The target is an HPt domain-containing protein from Actinoplanes.

Target sequence: MEDGREGEIRTRLADIGGPEPGDGERALMARLVRSFVGKTPAGVELLGELLRGGDPEAVRDHAHSMKGSAANIGADQLAAIFREVEDAARDGAVPDPDLTIGRLAAEQALVLGLLEDVAAELERV

Starting binder: MLRELFLYIALKMLDIIERLGEGSGDSFFKFFIYLDDFISKLQEMRKKLEKLEKEEKELEKKQ

A model of the two together, with the target as the first chain:
């Protein structure tokens, strides 16, 4: 749907399964995508709780962990938001929880849908 | 072949990582850290397997 997001996803998945993946590679790629998609909403919810708690170290560590996974699966815009949160928290600032969760919710709605579509494509025999 | 073994091990490792995500708090943190590290290692392993398969093919051609 959004320009660039699908391309970023497919590029990073090709790093995992190759440019012409076989059935086994496709199954692995789909499992990785579905694992990430399945956990990301709860992970974002936890980040929101940590932001409201006001502990920069906890915010930094959680944002860092989600940033890495998002980048490796090709969810680059989602990773960019996590990086901004991580950087602010590293400086001792806690970003506004409502603004941050709003940005994450909007982006995850777009990119998780694309990831689900890509996973379904990989699963087709 | 090495490729089939790689895929089997990779899927078993992913099963373990997903079980870490079934907890709360620290388990969500560990899930994302381990998933990131796992994906990076998969990329490296794929490159090694491609190299070995290419070398195996070249050896078979000499027969």

Every structure and binding outcome here is predicted by computation, and none is measured.

What does L7->F/F29->W/R46->F do to the starting binder, the first template? Binder L7 touches target G24 and E25, F29 meets target D61 and H62, and R46 hydrogen-bonds to the target's D15 backbone.

Predicted binding is greatly reduced, and no reliable complex emerges. The larger rings may fit poorly, or the arginine's hydrogen bond may be missed.

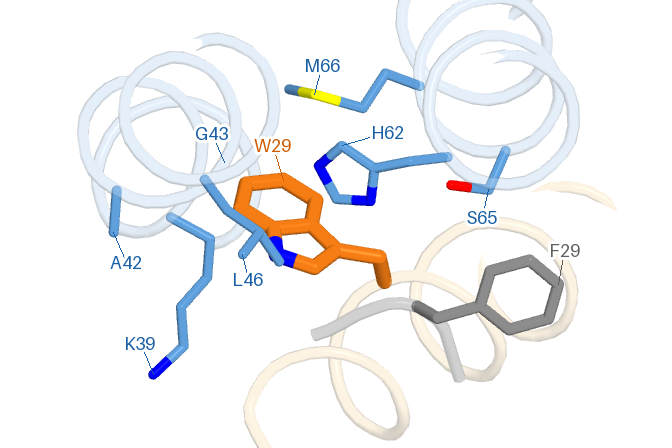
F29->W is overlaid on the template's pose near target H62 and M66, with the old side chain gray, the new orange and target residues blue. These views use one predicted model apiece and draw its polar contacts as dashes; some don't hold up in repeat predictions, and the text doesn't count them.

How does L11->Y/L14->R/I33->L fare? Binder L11 lies against target L28 and R31, L14 against R31 and L32, and I33 against S65.

The variant ranks far worse than the template and cannot be placed with confidence. One plausible cause is repulsion between the new arginine and target R31.

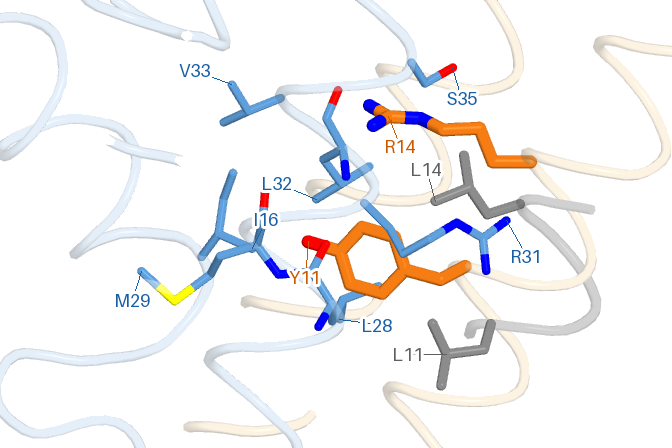
L14->R and L11->Y are overlaid on the template's pose beside target L28, R31 and L32.

What follows from F32->Y/R46->L? Binder F32 nestles among target K39, G43, S65 and M66, while R46 reaches target D15, G17 and G18.

The calculation disfavors it. Y32 rests only on target S69, L46 has no lasting contact, and hydrogen bonds to target N72 are lost elsewhere. Either swap could be loosening the second helix.

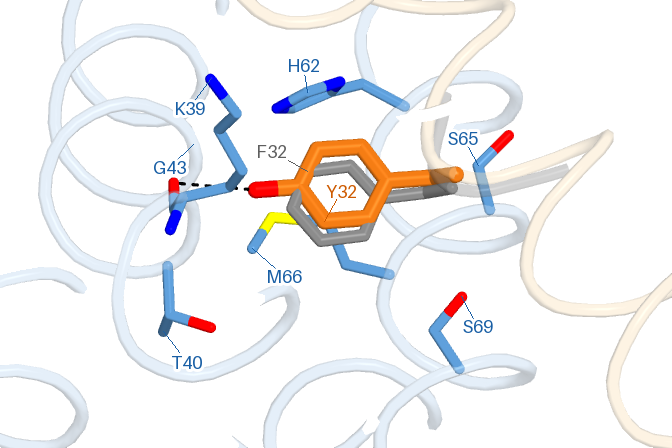
F32->Y is shown with target K39, G43, M66 and S69.

And F38->Q/R46->Y? Binder F38 covers target L32, and R46 bonds to the backbone at the end of a target helix.

This is a much poorer predicted binder, with no dependable pose. Glutamine probably covers leucine less well, and tyrosine may not reproduce arginine's bonding.

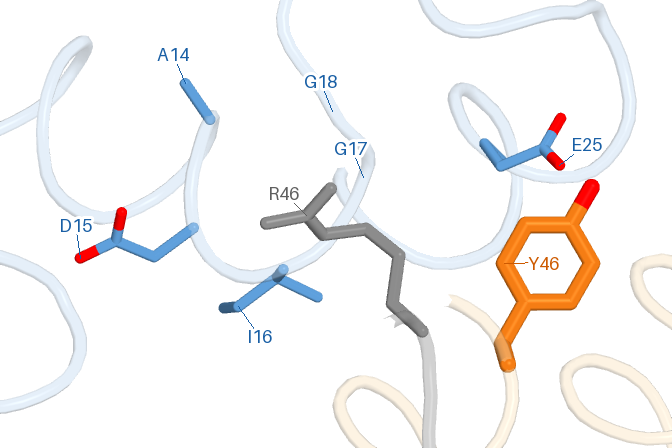
R46->Y is superimposed on the template's pose near target D15, G17 and G18.

What happens with G25->W/Q43->K? Binder G25 sits in a loop with no regular partner, while Q43 touches target D15 and I16.

The pair is predicted to diminish binding sharply, leaving the binder's placement uncertain. The loop may need glycine's flexibility, or lysine may be repelled by nearby target R12.

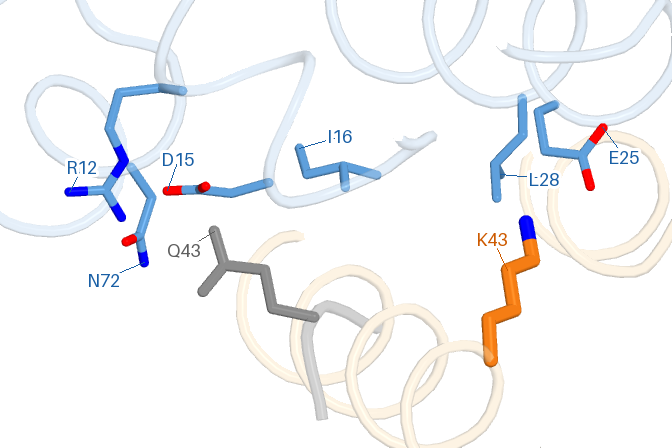
Q43->K is overlaid on the template's pose beside target R12, D15 and I16.

Does G21->E/F31->Y make a difference? Binder G21, on the first helix, grazes target K39, and F31 leans on target S35 and K39.

Predicted binding is reduced. The binder shifts, and although E21 now meets target K39, Y31 loses steady contact and F32 leaves that lysine. The new contact apparently cannot replace the aromatic packing.

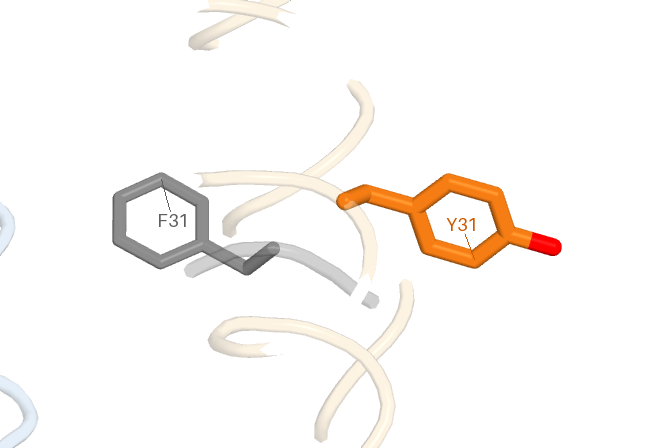
F31->Y is shown with the old binder superimposed on the new pose.

Where does L14->M/F31->Q/S40->H rank? Binder L14 touches target R31 and L32, F31 covers S35 and K39, and S40 hydrogen-bonds to N72.

It ranks worse. In a shifted pose, M14 keeps the same partners, but Q31 disengages and H40 only brushes target R12. Losing the ring or the hydrogen bond seems a likelier cause than the methionine.

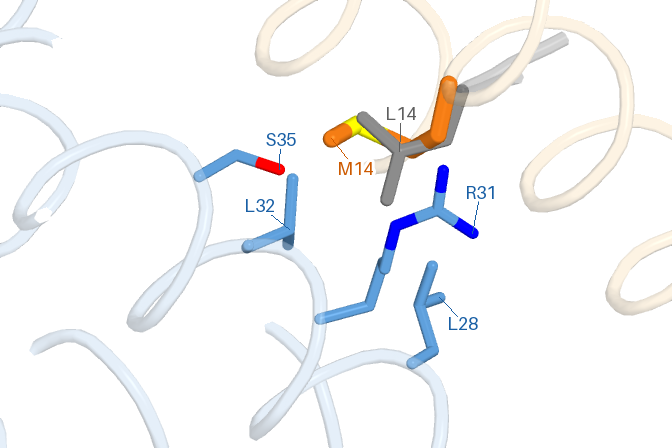
L14->M appears beside target L28, R31, L32 and S35.

What comes of E18->A/F31->Y? Binder E18 forms a salt bridge with target R31 and, like F31, touches target S35.

The variant is strongly disfavored by the calculation and has no trustworthy pose. Alanine cannot form the salt bridge, which may compound any cost of adding a hydroxyl at position 31.

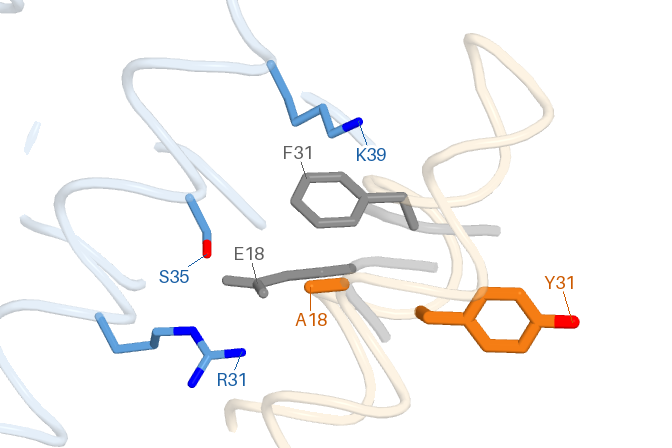
E18->A and F31->Y are shown with target R31, S35 and K39.

How about L11->Q/D15->I/Q43->E? Binder L11 contacts target L28 and R31, binder D15 pairs with that arginine, and Q43 meets the target's own D15 and I16.

Predicted binding falls steeply, with no clear docking position. Possible reasons include lost nonpolar packing, a lost salt bridge and a negative charge placed beside target D15.

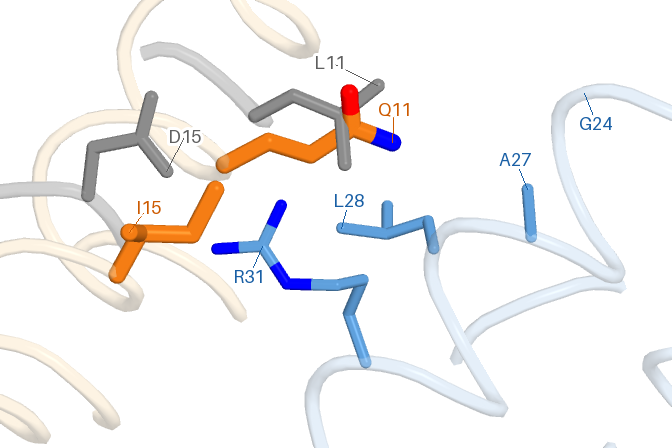
L11->Q and D15->I are overlaid on the template's pose near target L28 and R31.

What is the effect of F32->E/D36->Q? Binder F32 occupies the hollow around target G43 and M66, while D36 touches target G68 and hydrogen-bonds to N72.

The result is a poorer predicted binder. E32 hydrogen-bonds to target S69, Q36 meets target L32 and N72, and the binder moves so that F29 takes over the hollow. That site seems to prefer a ring to a charge.

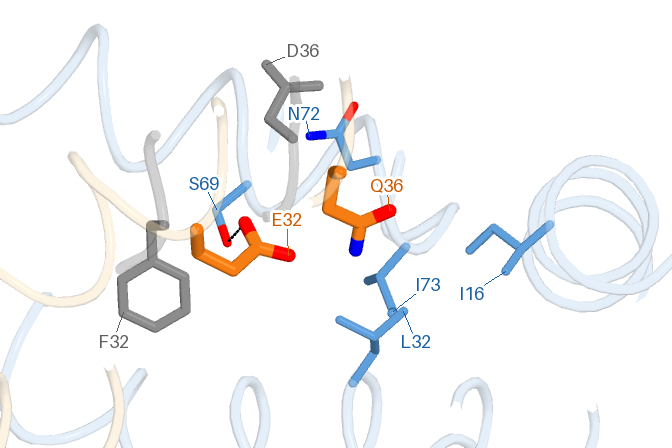
F32->E and D36->Q appear near target L32, S69 and N72, with the old binder overlaid on the new pose.

How does F29->Q/F32->Y/L35->F compare? Binder F29 lies on target D61 and H62, F32 fills the hollow, and L35 touches target F36.

Predicted binding is essentially unchanged, so the starting design remains the template. Q29 makes only glancing contact, Y32 stays in the hollow and bonds to target K39's backbone, and F35 spans target L32, F36 and S69. Gains at 35 may offset losses elsewhere.

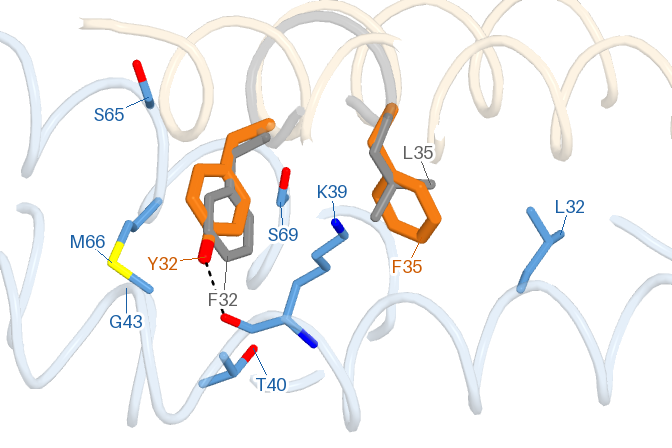
F32->Y and L35->F are shown among target L32, K39, M66 and S69.

What does F28->E/I39->S bring? Binder F28 rests on target K39 and A42, and I39 on target I16, L32 and N72.

It is favored by the calculation and becomes the template. E28 retains target A42, while S39 gives up target I16 but hydrogen-bonds to N72. Binder L7 and L35 also gain target L28 and S69, respectively. The new bond or a better seating of the helices could be responsible.

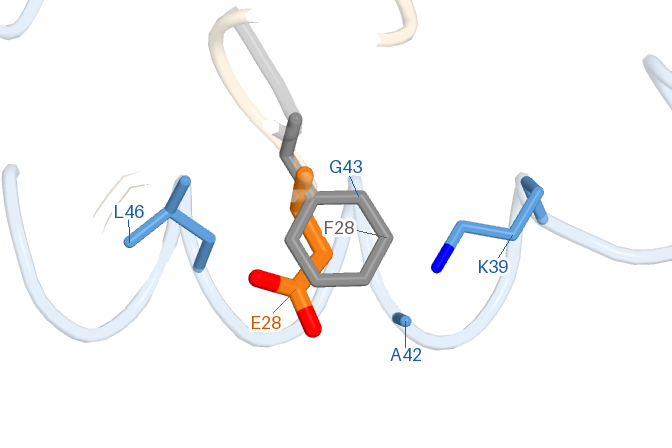
F28->E is shown near target K39, A42 and L46.

And L11->F/L35->F? Binder L11 sits against target L28 and R31, and L35 against target F36 and S69.

Predicted binding is improved, and both swaps join the template. F11 adds target A27, and F35 adds target L32 and I73. The broader rings probably cover these largely nonpolar surfaces more fully, though neither is tested alone.

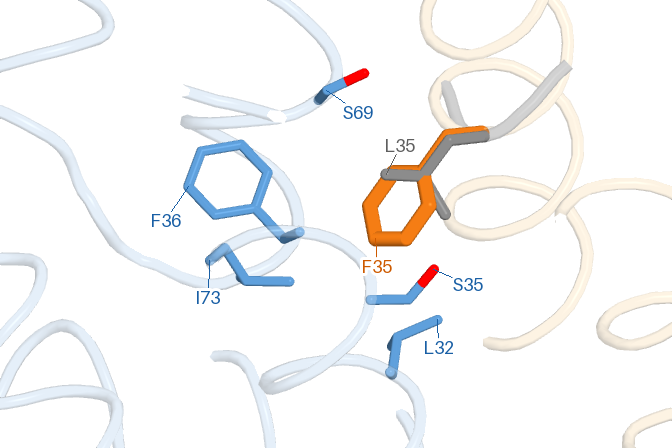
L35->F appears among target L32, F36, S69 and I73.

Does E28->P/Q43->A change anything? Binder E28 touches target A42, while Q43 now hydrogen-bonds to target R12 and contacts target D15.

The variant ranks about the same, and the template stays. P28 reaches target L46 as well as A42, and A43 keeps only target D15. The bond to R12 may be dispensable, or its loss balanced by the proline's packing.

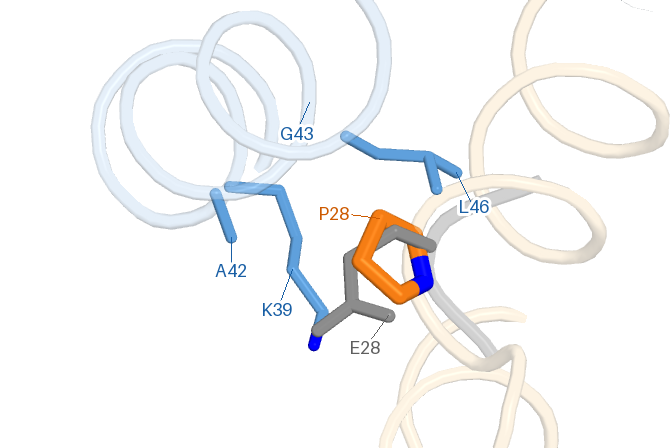
E28->P is shown beside target A42 and L46.

What about F32->S/F38->H? Binder F32 is surrounded by target residues including F36, K39, T40 and M66, and F38 lies on target L32.

It ranks far worse, without a credible bound arrangement. Serine would leave the hollow mostly empty, and the more polar histidine may suit leucine poorly.

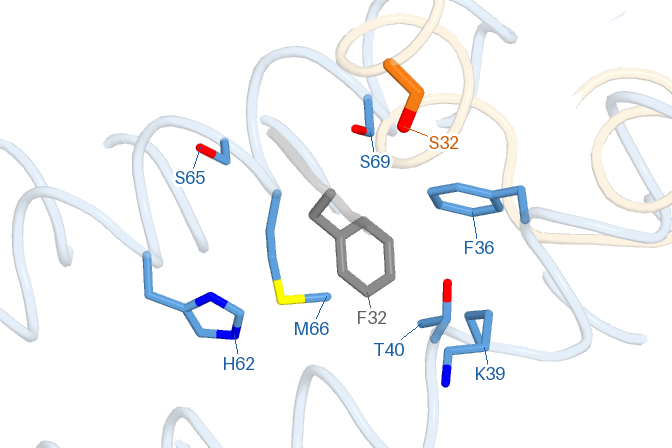
F32->S is superimposed on the template's pose among target F36, K39 and M66.

How does the calculation treat L14->I/I33->F/S39->L? Binder L14 contacts target R31 and L32, I33 skims S65, and S39 hydrogen-bonds to N72.

These swaps are predicted to boost binding and give the new template. I14 keeps the same partners, F33 remains peripheral, and L39 trades the hydrogen bond for packing against target L32 while still touching N72. That packing may help, but the original isoleucine also reached L32, so the contacts do not fully explain the gain.

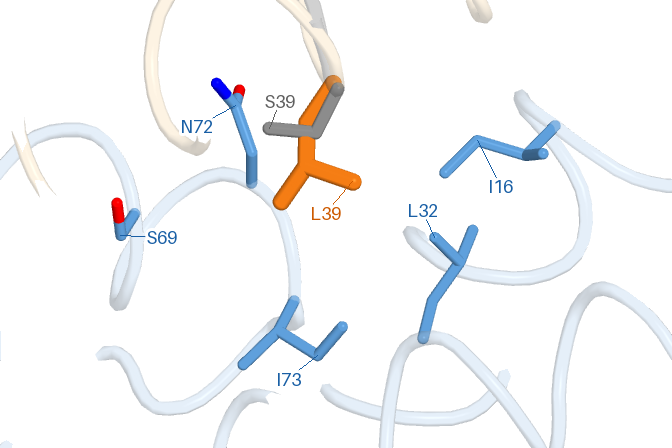
S39->L is shown with target I16, L32 and N72.

What results from I14->L/E28->I/F33->K? Binder I14 meets target R31 and L32, E28 meets A42 and L46, and F33 just brushes S65.

Predicted binding holds roughly level, and the swaps are not kept. Each new side chain has its predecessor's contacts, suggesting that these positions allow some variety.

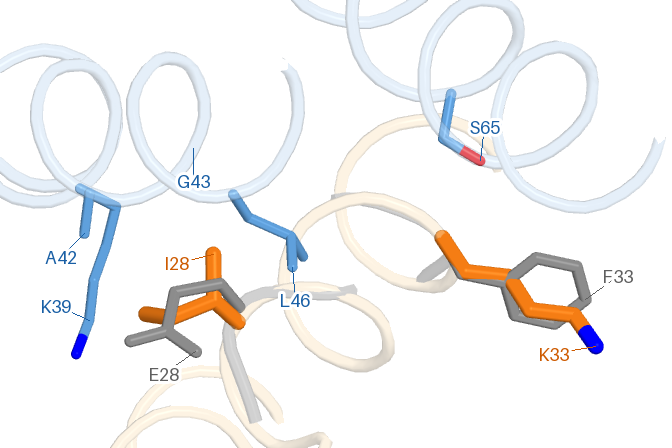
E28->I and F33->K appear with target A42, L46 and S65.

Where does E28->D/F31->M/F32->Y stand? Binder E28 touches target A42 and L46, F31 covers target S35 and K39, and F32 fills the hollow.

It is a much poorer predicted binder than the template. D28 loses steady contact, and M31 keeps only target K39. Y32 bonds to the backbone of target K39 and G43 but leaves F36 and S69, while binder F29 moves off target D61 and H62. The hydroxyl may draw the ring out of position, though tyrosine was tolerated in an earlier combination, so the other swaps may share the cost.

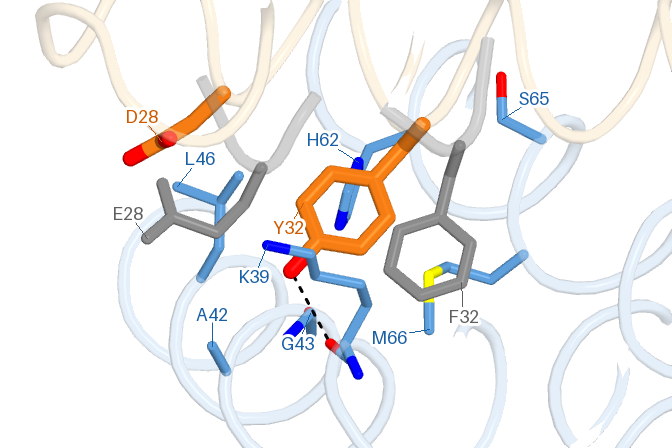
F32->Y and E28->D are shown near target K39, G43, L46 and H62.

Which design is best overall? It is the template carrying L11->F/L14->I/F28->E/I33->F/L35->F/I39->L, which ranks far better than the start and has a confidently predicted interface.

Its sequence is: MLRELFLYIAFKMIDIIERLGEGSGDSEFKFFFYFDDFLSKLQEMRKKLEKLEKEEKELEKKQ

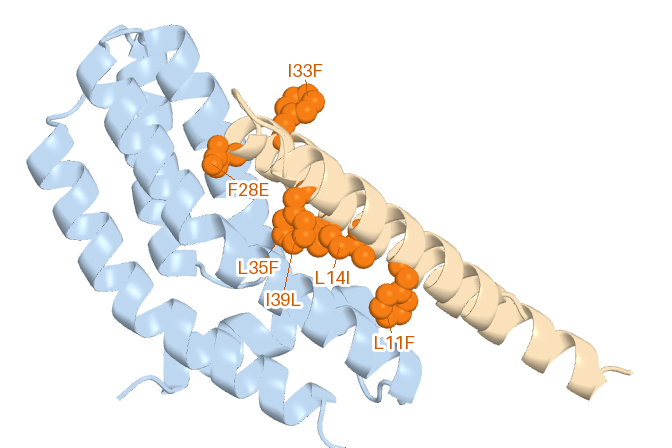
The whole final complex shows the target in pale blue, the binder in pale orange and side chains that differ from the start as orange spheres.

What does this target want from a binder? The predictions favor a nonpolar core bordered by polar contacts. On the binder's second helix, they favor phenylalanine at 32 in the hollow by target G43 and M66, at 31 against target S35 and K39, and at 35 against target L32 and F36. Binder F38, L39 and L42 add cover for target L32. On the first helix, phenylalanine at 11 and leucine or isoleucine at 14 suit target L28, R31 and L32.

Around that core, the best model pairs binder D15 and E18 with target R31, and binder R3 and R46 with target E25. Binder D36 and S40 hydrogen-bond to target N72, and R46 to target I16's backbone. Binder positions 28 and 33 appear more forgiving.

The calculations disfavor variants that put a small or charged residue at binder position 32, make 11 or 38 more polar, remove the acids facing target R31, or replace binder F31 or R46. Because the swaps always come in groups, each single-position preference remains an inference.